Interviewer: The target is the bacterial circadian clock protein KaiB: MSTIKLRLYIAGRTATAEKAIRNLHRIASELEQRGEELDIEVNDVLERPQLAEDERILAAPLLIKKLPPPVRRIVGDLSEQEKILIGIDLVTDKGSGDEEA

The starting minibinder is: SRAEAIAAIMNEVLPRYGLNGVKLEPKNSLLFLVDLGNFTLIIPPPPEDYDKEKFERAREEAKEAASPEQRPIIDKIFDIIENYYDEELERRRQ

The predicted pose of the binder on its target:
């Protein structure tokens, strides 16, 4: 129905940032297989430092799900995909288990 | 400058934990970075609309990404940032 809006914020192209980008793309592929439409951006705070103040970015890599509401934020390299999807409210425990009943 | 004050404090504290901070001025914006390996802390100047609740949520976000061993140092770093922001906001009112 609505587009899922994801923003990943990094602070330079470190190994951890590259890992987060790869894991974001894996998450995106999973959501696309489910038929979701995505709006994804990767932004580097060192290229746009005003973002650190505007988005209150005190840690990176930072993933923000901006849409659909509610807004959710997770710090790290995004390596535990199911935890990430639950933490950004794109998968619920009920939703993951309802295909049978 | 304000960022220089934070950098001086961080350079006294961080080596005790085997860490170092880096001062950068990308696009004339002053940032202090602390690399923890699995993520990096980013310390900008205090925002005009500073909100302590959002600051505390950022602290908890960082701690959730951290190992149990890293959590005390993250709290120490955030305490330093909070004191710096509180002092700077107090100065602006004077």
């Amino acid at each position: 129905m609505s587009t899922i809006k994801l923003r990943l914020y990094i602070a330079g192209r470190t190994a951890t940032a590259e890992k987060a980008i790869r894991n974001l793309h894996r998450i995106a592929s999973e959501l696309e297989q489910r038929g979701e439409e995505l709006d994804i951006e990767v932004n580097d705070v060192l290229e746009r430092p005003q973002l650190a103040e505007d988005e209150r970015i005190l840690a990176a890599p930072l993933l923000i799900k901006k849409l659909p509401p509610p807004v959710r934020r997770i710090v790290g390299d995004l390596s535990e995909q199911e935890k990430i999807l639950i933490g950004i409210d794109l998968v619920t425990d009920k939703g993951s288990g309802d295909e049978e009943a | 400058s304000r960022a220089e004050a934070i950098a001086a404090i961080m350079n006294e504290v961080l080596p005790r934990y085997g860490l170092n901070g880096v001062k950068l001025e990308p696009k004339n914006s002053l940032l202090f970075l602390v690399d923890l390996g699995n993520f990096t802390l980013i310390i900008p100047p205090p925002p005009e609309d500073y909100d302590k609740e959002k600051f505390e949520r950022a602290r908890e976000e960082a701690k959730e990404a951290a190992s149990p061993e890293q959590r005390p140092i993250i709290d120490k770093i955030f305490d330093i940032i909070e004191n710096y922001y509180d002092e700077e906001l107090e100065r602006r009112r004077q």

Designer: Every structure and effect here is a computer prediction, with nothing measured in a lab.

Interviewer: The first variant has A65->Q and N83->V. Binder A65, in helix 2, touches target V75, while N83 has no steady contact. Is the result stickier?

Designer: No, it is predicted to be far less sticky. Q65 still meets V75, but the binder shifts: its L24 and P26 leave target L46 as other contacts form. The larger glutamine may be responsible, though neither mutation is isolated. The starting design remains our template.

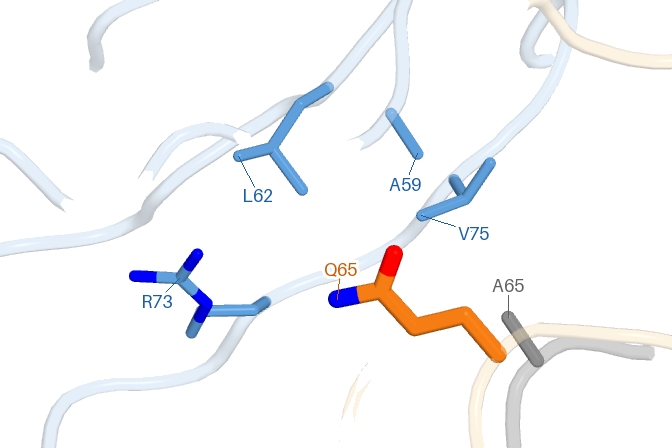
A65->Q near target L62, R73 and V75, with the old binder overlaid on the new pose; the old side chain is gray, the new one orange and target residues blue. These views use one predicted model apiece and draw its polar contacts as dashes; the text follows the consensus of the predictions, so the two can differ.

Interviewer: Do T40->I and F78->D favour binding? Binder T40 makes a backbone hydrogen bond with target A60, and F78 touches target L58.

Designer: Predicted binding is about the same, so the template stays. I40 keeps the bond, as a backbone interaction can with a different side chain. D78 loses L58, perhaps offset by binder L31 reaching target V45 and P49.

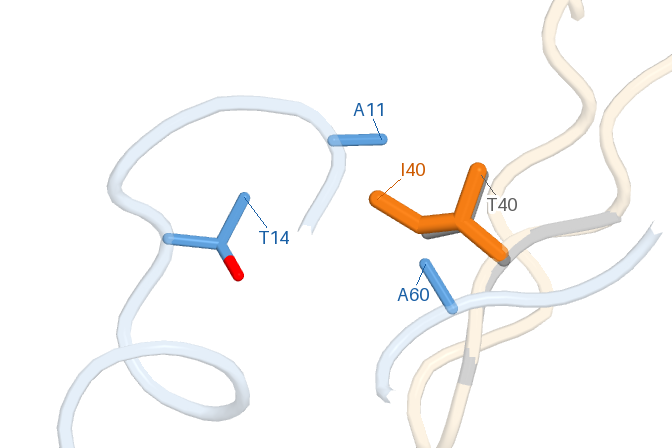
T40->I beside target A11, T14 and A60.

Interviewer: In which direction do K27->F and A65->K push binding? Binder K27 rests against target P49, and A65 against target V75.

Designer: Sharply downward, in the prediction. The binder cannot be placed reliably, so there are no contacts to explain the loss.

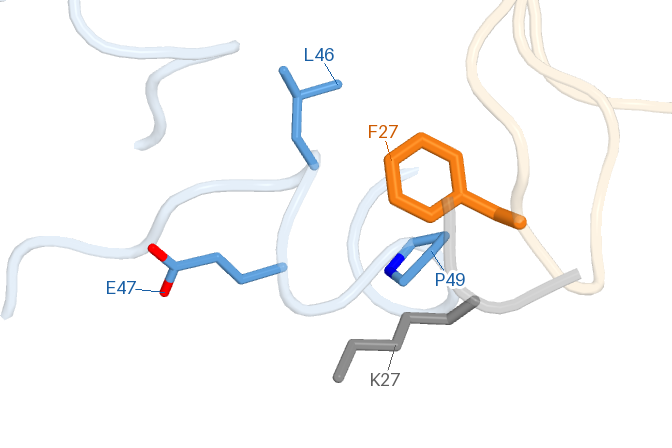
K27->F with target L46, E47 and P49.

Interviewer: Binder F39, in a loop, touches target V75, and E61, in helix 2, forms a salt bridge with target R73. Do F39->N and E61->S make it stickier?

Designer: No, far less sticky by computation, with no trustworthy bound arrangement. Small polar side chains would plausibly sacrifice both the hydrophobic contact and the charge pairing.

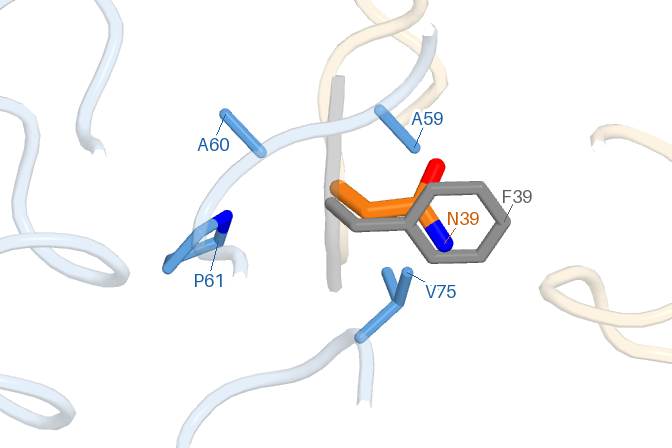
F39->N with target A59, A60, P61 and V75.

Interviewer: Comment on S29->M with E61->Y. The binder's loop serine touches target P49, and its glutamate pairs with target R73.

Designer: The pair disfavours predicted binding. M29 keeps P49 and adds target E53. Y61 lies against R73 without a salt bridge, and binder F55 and F78 lose target L58. Mere contact with the arginine may be a poor substitute for an opposite charge.

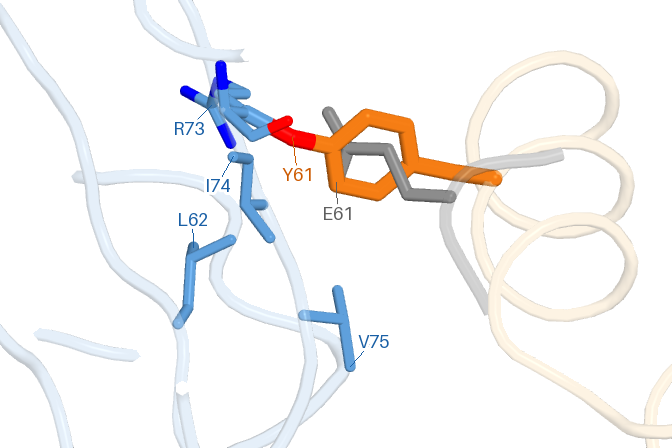
E61->Y beside target L62, R73, I74 and V75.

Interviewer: Where do P26->I and K54->E push binding? Binder P26 touches target L46 and P49, while K54 sits near the similarly charged target R56.

Designer: Nowhere; modelled binding stays about level, and the template stands. I26 keeps the proline's contacts and E54 forms a salt bridge with R56, while binder K27 loses P49. The bridge may be worth little, as exposed charge pairs often are, or its gain may be cancelled.

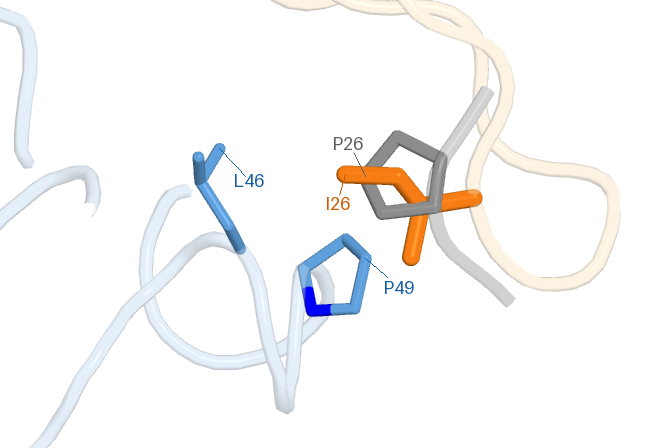
P26->I beside target L46 and P49.

Interviewer: Do P26->Y and K54->W, replacing the same residues with the same contacts, make the binder stickier?

Designer: No, it is expected to be less sticky. W54 touches target R56 and L58. Y26 keeps target P49 but loses L46, and binder K27 slips off P49. Tyrosine may fit this loop poorly, though the tryptophan could also contribute.

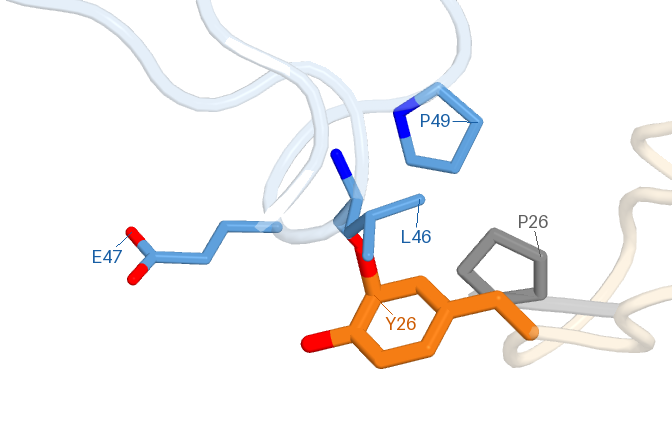
P26->Y with target L46, E47 and P49.

Interviewer: The backbone of binder G37 hydrogen-bonds to target T16, and E61 pairs with target R73. Do G37->A and E61->H favour or disfavour binding?

Designer: They strongly disfavour it in the prediction, and the binder's placement is uncertain. Alanine might restrict a loop shape that glycine allows, and histidine cannot supply a negative charge.

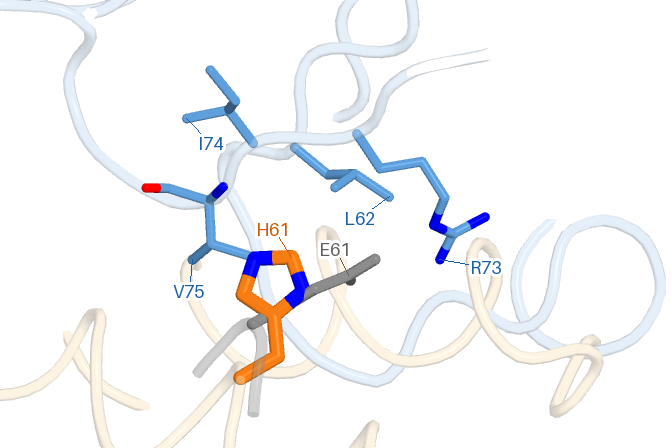
E61->H overlaid on the template's pose, near target L62, R73 and V75.

Interviewer: Which way does binding go with D49->Y and E61->D? Binder D49 holds target R56 through a salt bridge and a backbone hydrogen bond, while E61 holds target R73.

Designer: Steeply downward, as modelled. Neither new residue keeps a steady contact, and binder L24 and P26 leave target L46. Aspartate retains the charge at 61 but may be too short; losing the grip on R56 could matter as much.

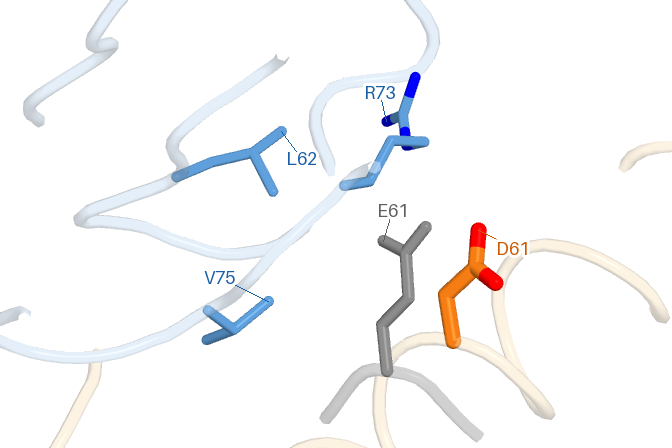
E61->D with target L62, R73 and V75.

Interviewer: Do F39->L and E56->R make it stickier? Binder F39 touches target V75, and binder E56, in helix 2, has no steady contact.

Designer: Yes, it is predicted to be stickier, and this becomes the template. L39 keeps V75, which binder E61 now also touches. The binder's new R56 makes no steady contact. Leucine may let helix 2 settle closer, but an indirect effect of the charge reversal is also possible.

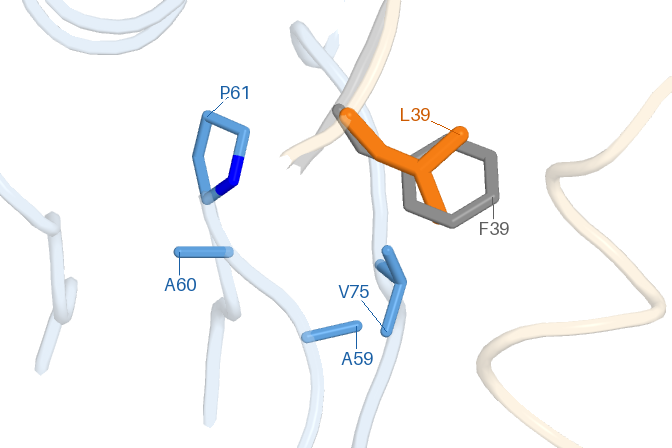
F39->L with target A59, A60, P61 and V75.

Interviewer: Comment on K27->F with E48->P. Binder K27 touches target P49, and E48 only grazes target E53.

Designer: They disfavour computed binding. F27 moves to target L46, binder P26 loses that contact, and P48 has no steady partner. The ring seems to displace its neighbour, and the new proline may constrain its own loop.

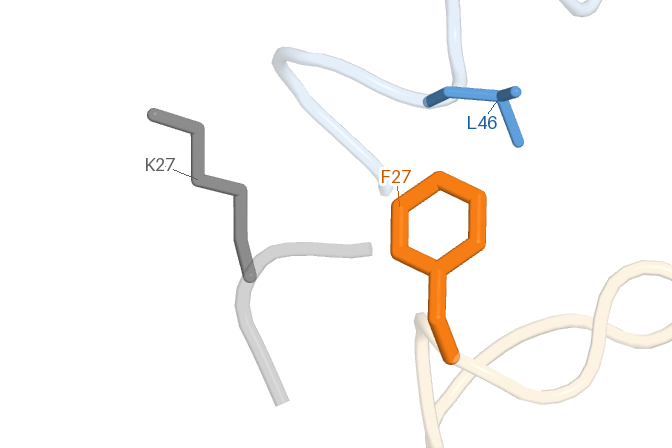
K27->F near target L46, with the old binder overlaid on the new pose.

Interviewer: Binder N38 brushes target T16 and P61, while E61 meets target R73 and V75. In which direction do N38->I and E61->F push binding?

Designer: Far downward, by prediction, leaving no dependable picture of the complex. Phenylalanine cannot form the salt bridge with R73, a likely cost, though the isoleucine's share is unknown.

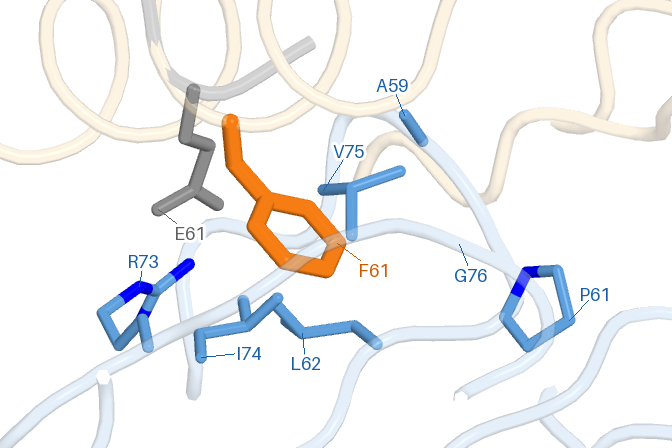
E61->F overlaid on the template's pose, near target L62, R73 and V75.

Interviewer: Is the binder stickier with P47->E and E61->Q? Its P47 lightly touches target E53, and E61 again starts against target R73 and V75.

Designer: No, far less sticky as modelled. Q61 leaves those partners for target L58, E47 has no steady contact, and binder P26 and K27 lose contacts too. Glutamine is about glutamate's size, which suggests the charge matters, although placing an acid near E53 could also hurt.

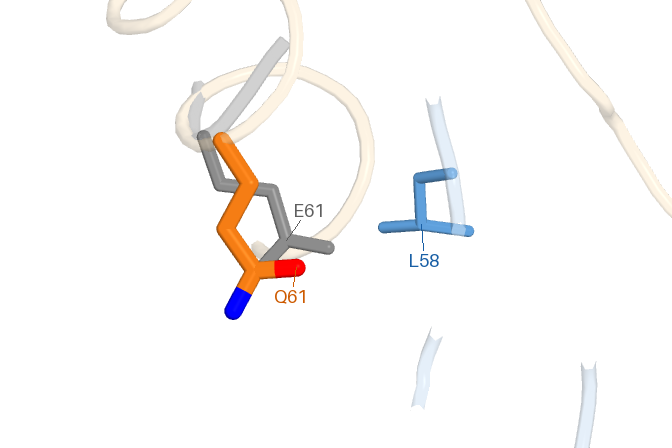
E61->Q near target L58, with the old binder overlaid on the new pose.

Interviewer: Do A58->Y and R59->Q favour binding? In the binder's helix 2, A58 sits against target L58 and R59 just skims it.

Designer: They neither favour nor disfavour predicted binding, so the template is kept. Y58 spreads across target R56, L58 and R73, while Q59 has no steady contact and binder K54 leaves target R56. There seems to be room for a ring, but its extra contacts bring no net gain here.

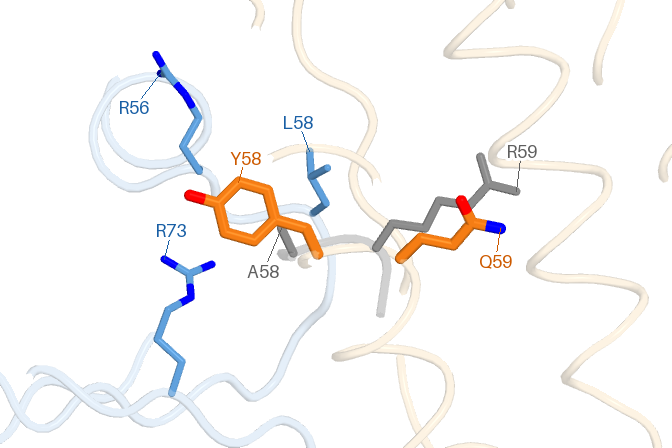
A58->Y and R59->Q with target R56, L58 and R73.

Interviewer: Where do the loop mutations N28->R and P44->R push binding? Binder N28 has no steady contact, and P44 touches target L58.

Designer: Upward, in the prediction, making this the new template. R44 trades L58 for contact with target A52 and a salt bridge with target E53. R28 has no steady partner. The new charge pair is the likeliest reason, though the two mutations are never separated.

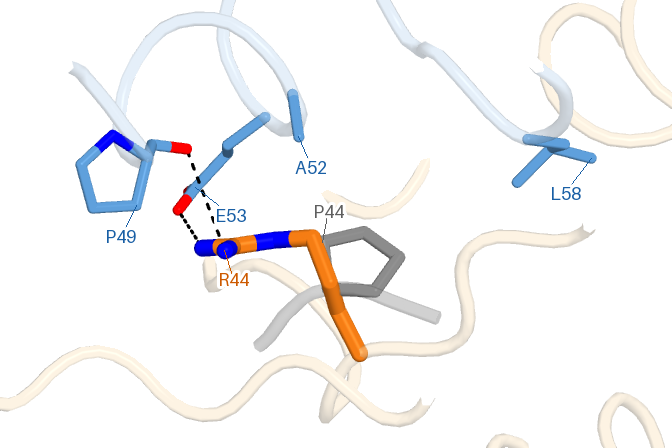
P44->R with target P49, A52, E53 and L58.

Interviewer: Do R59->E and F78->K make it stickier? Binder R59 grazes target L58, and F78 reaches that leucine from helix 3.

Designer: No, it is computed to be far less sticky. E59 still grazes L58, and K78 loses it. The earlier F78->D variant loses that contact without an overall penalty, so the contacts alone don't explain this drop.

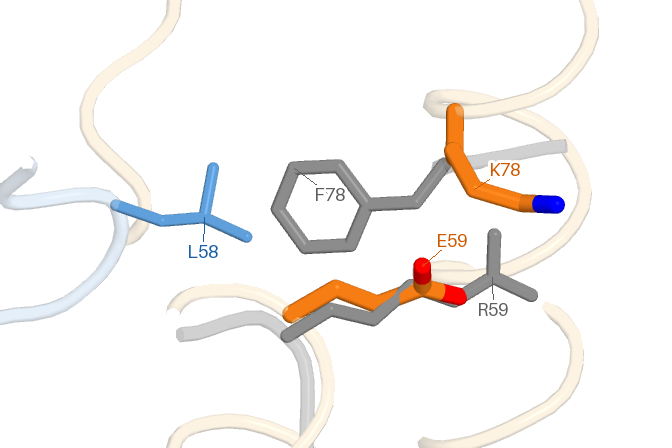
R59->E and F78->K with target L58.

Interviewer: Comment on T40->M and L41->M in the binder's strand 3. T40 bonds to the backbone of target A60, and L41 brushes target L58 and A59.

Designer: They are predicted to disfavour binding. M40 keeps the bond and M41 the light contacts. However, M40 takes over target A11 from binder I42, and binder R44 swaps its salt bridge with target E53 for a hydrogen bond to the backbone of target A52. The longer side chains may unsettle better interactions nearby.

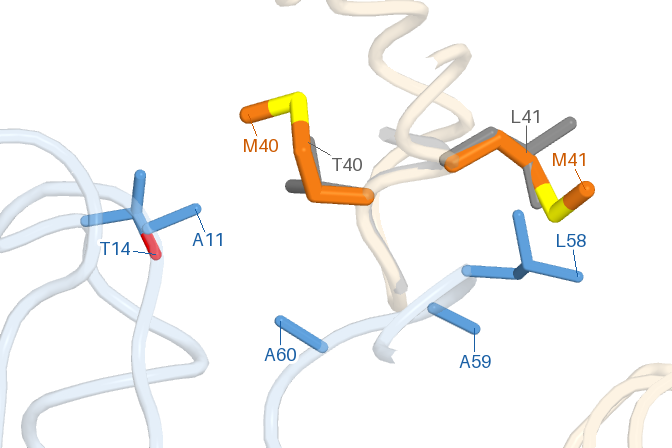
T40->M and L41->M with target A11, L58, A59 and A60.

Interviewer: In which direction do P26->L and S29->G push binding? Binder P26 touches target L46 and P49, and S29 also touches P49.

Designer: A long way downward, by prediction. L26 retains the proline's contacts, but G29 and binder K27 lose P49, and binder E61 loses target V75. Removing a proline while adding a glycine probably loosens the loop.

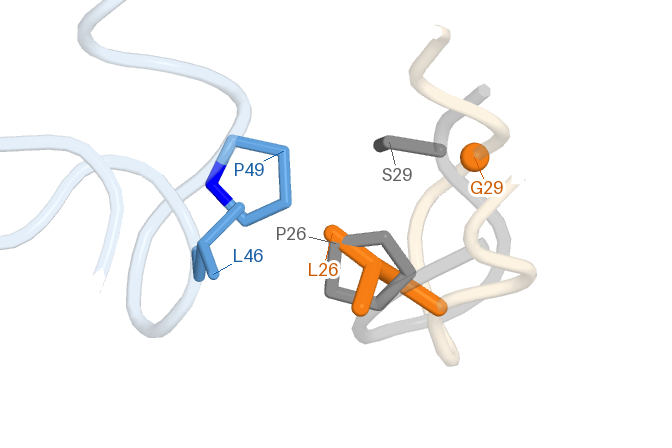
P26->L and S29->G with target L46 and P49.

Interviewer: Which design is best overall?

Designer: The one carrying F39->L, E56->R, N28->R and P44->R. It is predicted to bind far better than the start, with a confidently modelled interface. Its sequence is: SRAEAIAAIMNEVLPRYGLNGVKLEPKRSLLFLVDLGNLTLIIRPPPEDYDKEKFRRAREEAKEAASPEQRPIIDKIFDIIENYYDEELERRRQ

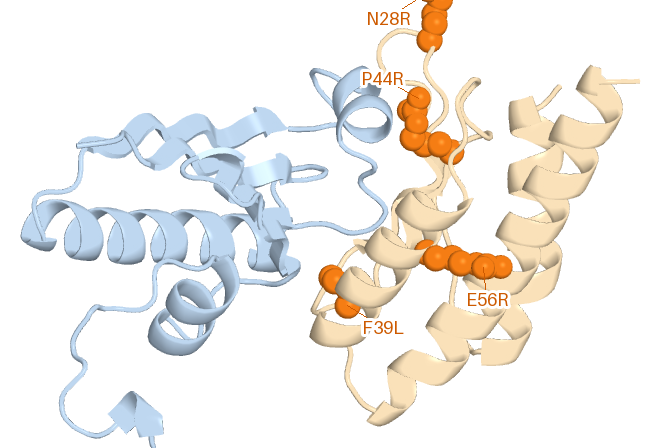
The final complex, with the target pale blue, the binder pale orange and side chains that differ from the start as orange spheres.

Interviewer: What does KaiB want from a binder?

Designer: The predictions favour a strand whose backbone, at binder positions 40 and 42, hydrogen-bonds to target A60 and L58, with hydrophobic contacts around it. Binder I42 meets target A11; binder F55, A58 and F78 surround target L58; and a leucine at 39 and a small alanine at 65 cover target V75. Binder L24 and the loop carrying P26, K27 and S29 cover target L46 and P49.

They also favour well-placed charges: glutamate at binder 61 for target R73, aspartate at 49 for target R56, and arginine at 44 for target E53. The case for E61 is the most consistent, since every variant replacing it fares worse, even with aspartate or glutamine.

Because the mutations come in pairs, advice on any single position is an inference. With that caution, the predictions argue against aromatic rings at binder 26 or 27, glycine at 29, methionines at 40 and 41, long polar residues at 65, and glutamate at 59 combined with lysine at 78. Extra bulk at 58 or an acid at 54 appears tolerated, but brings no predicted gain.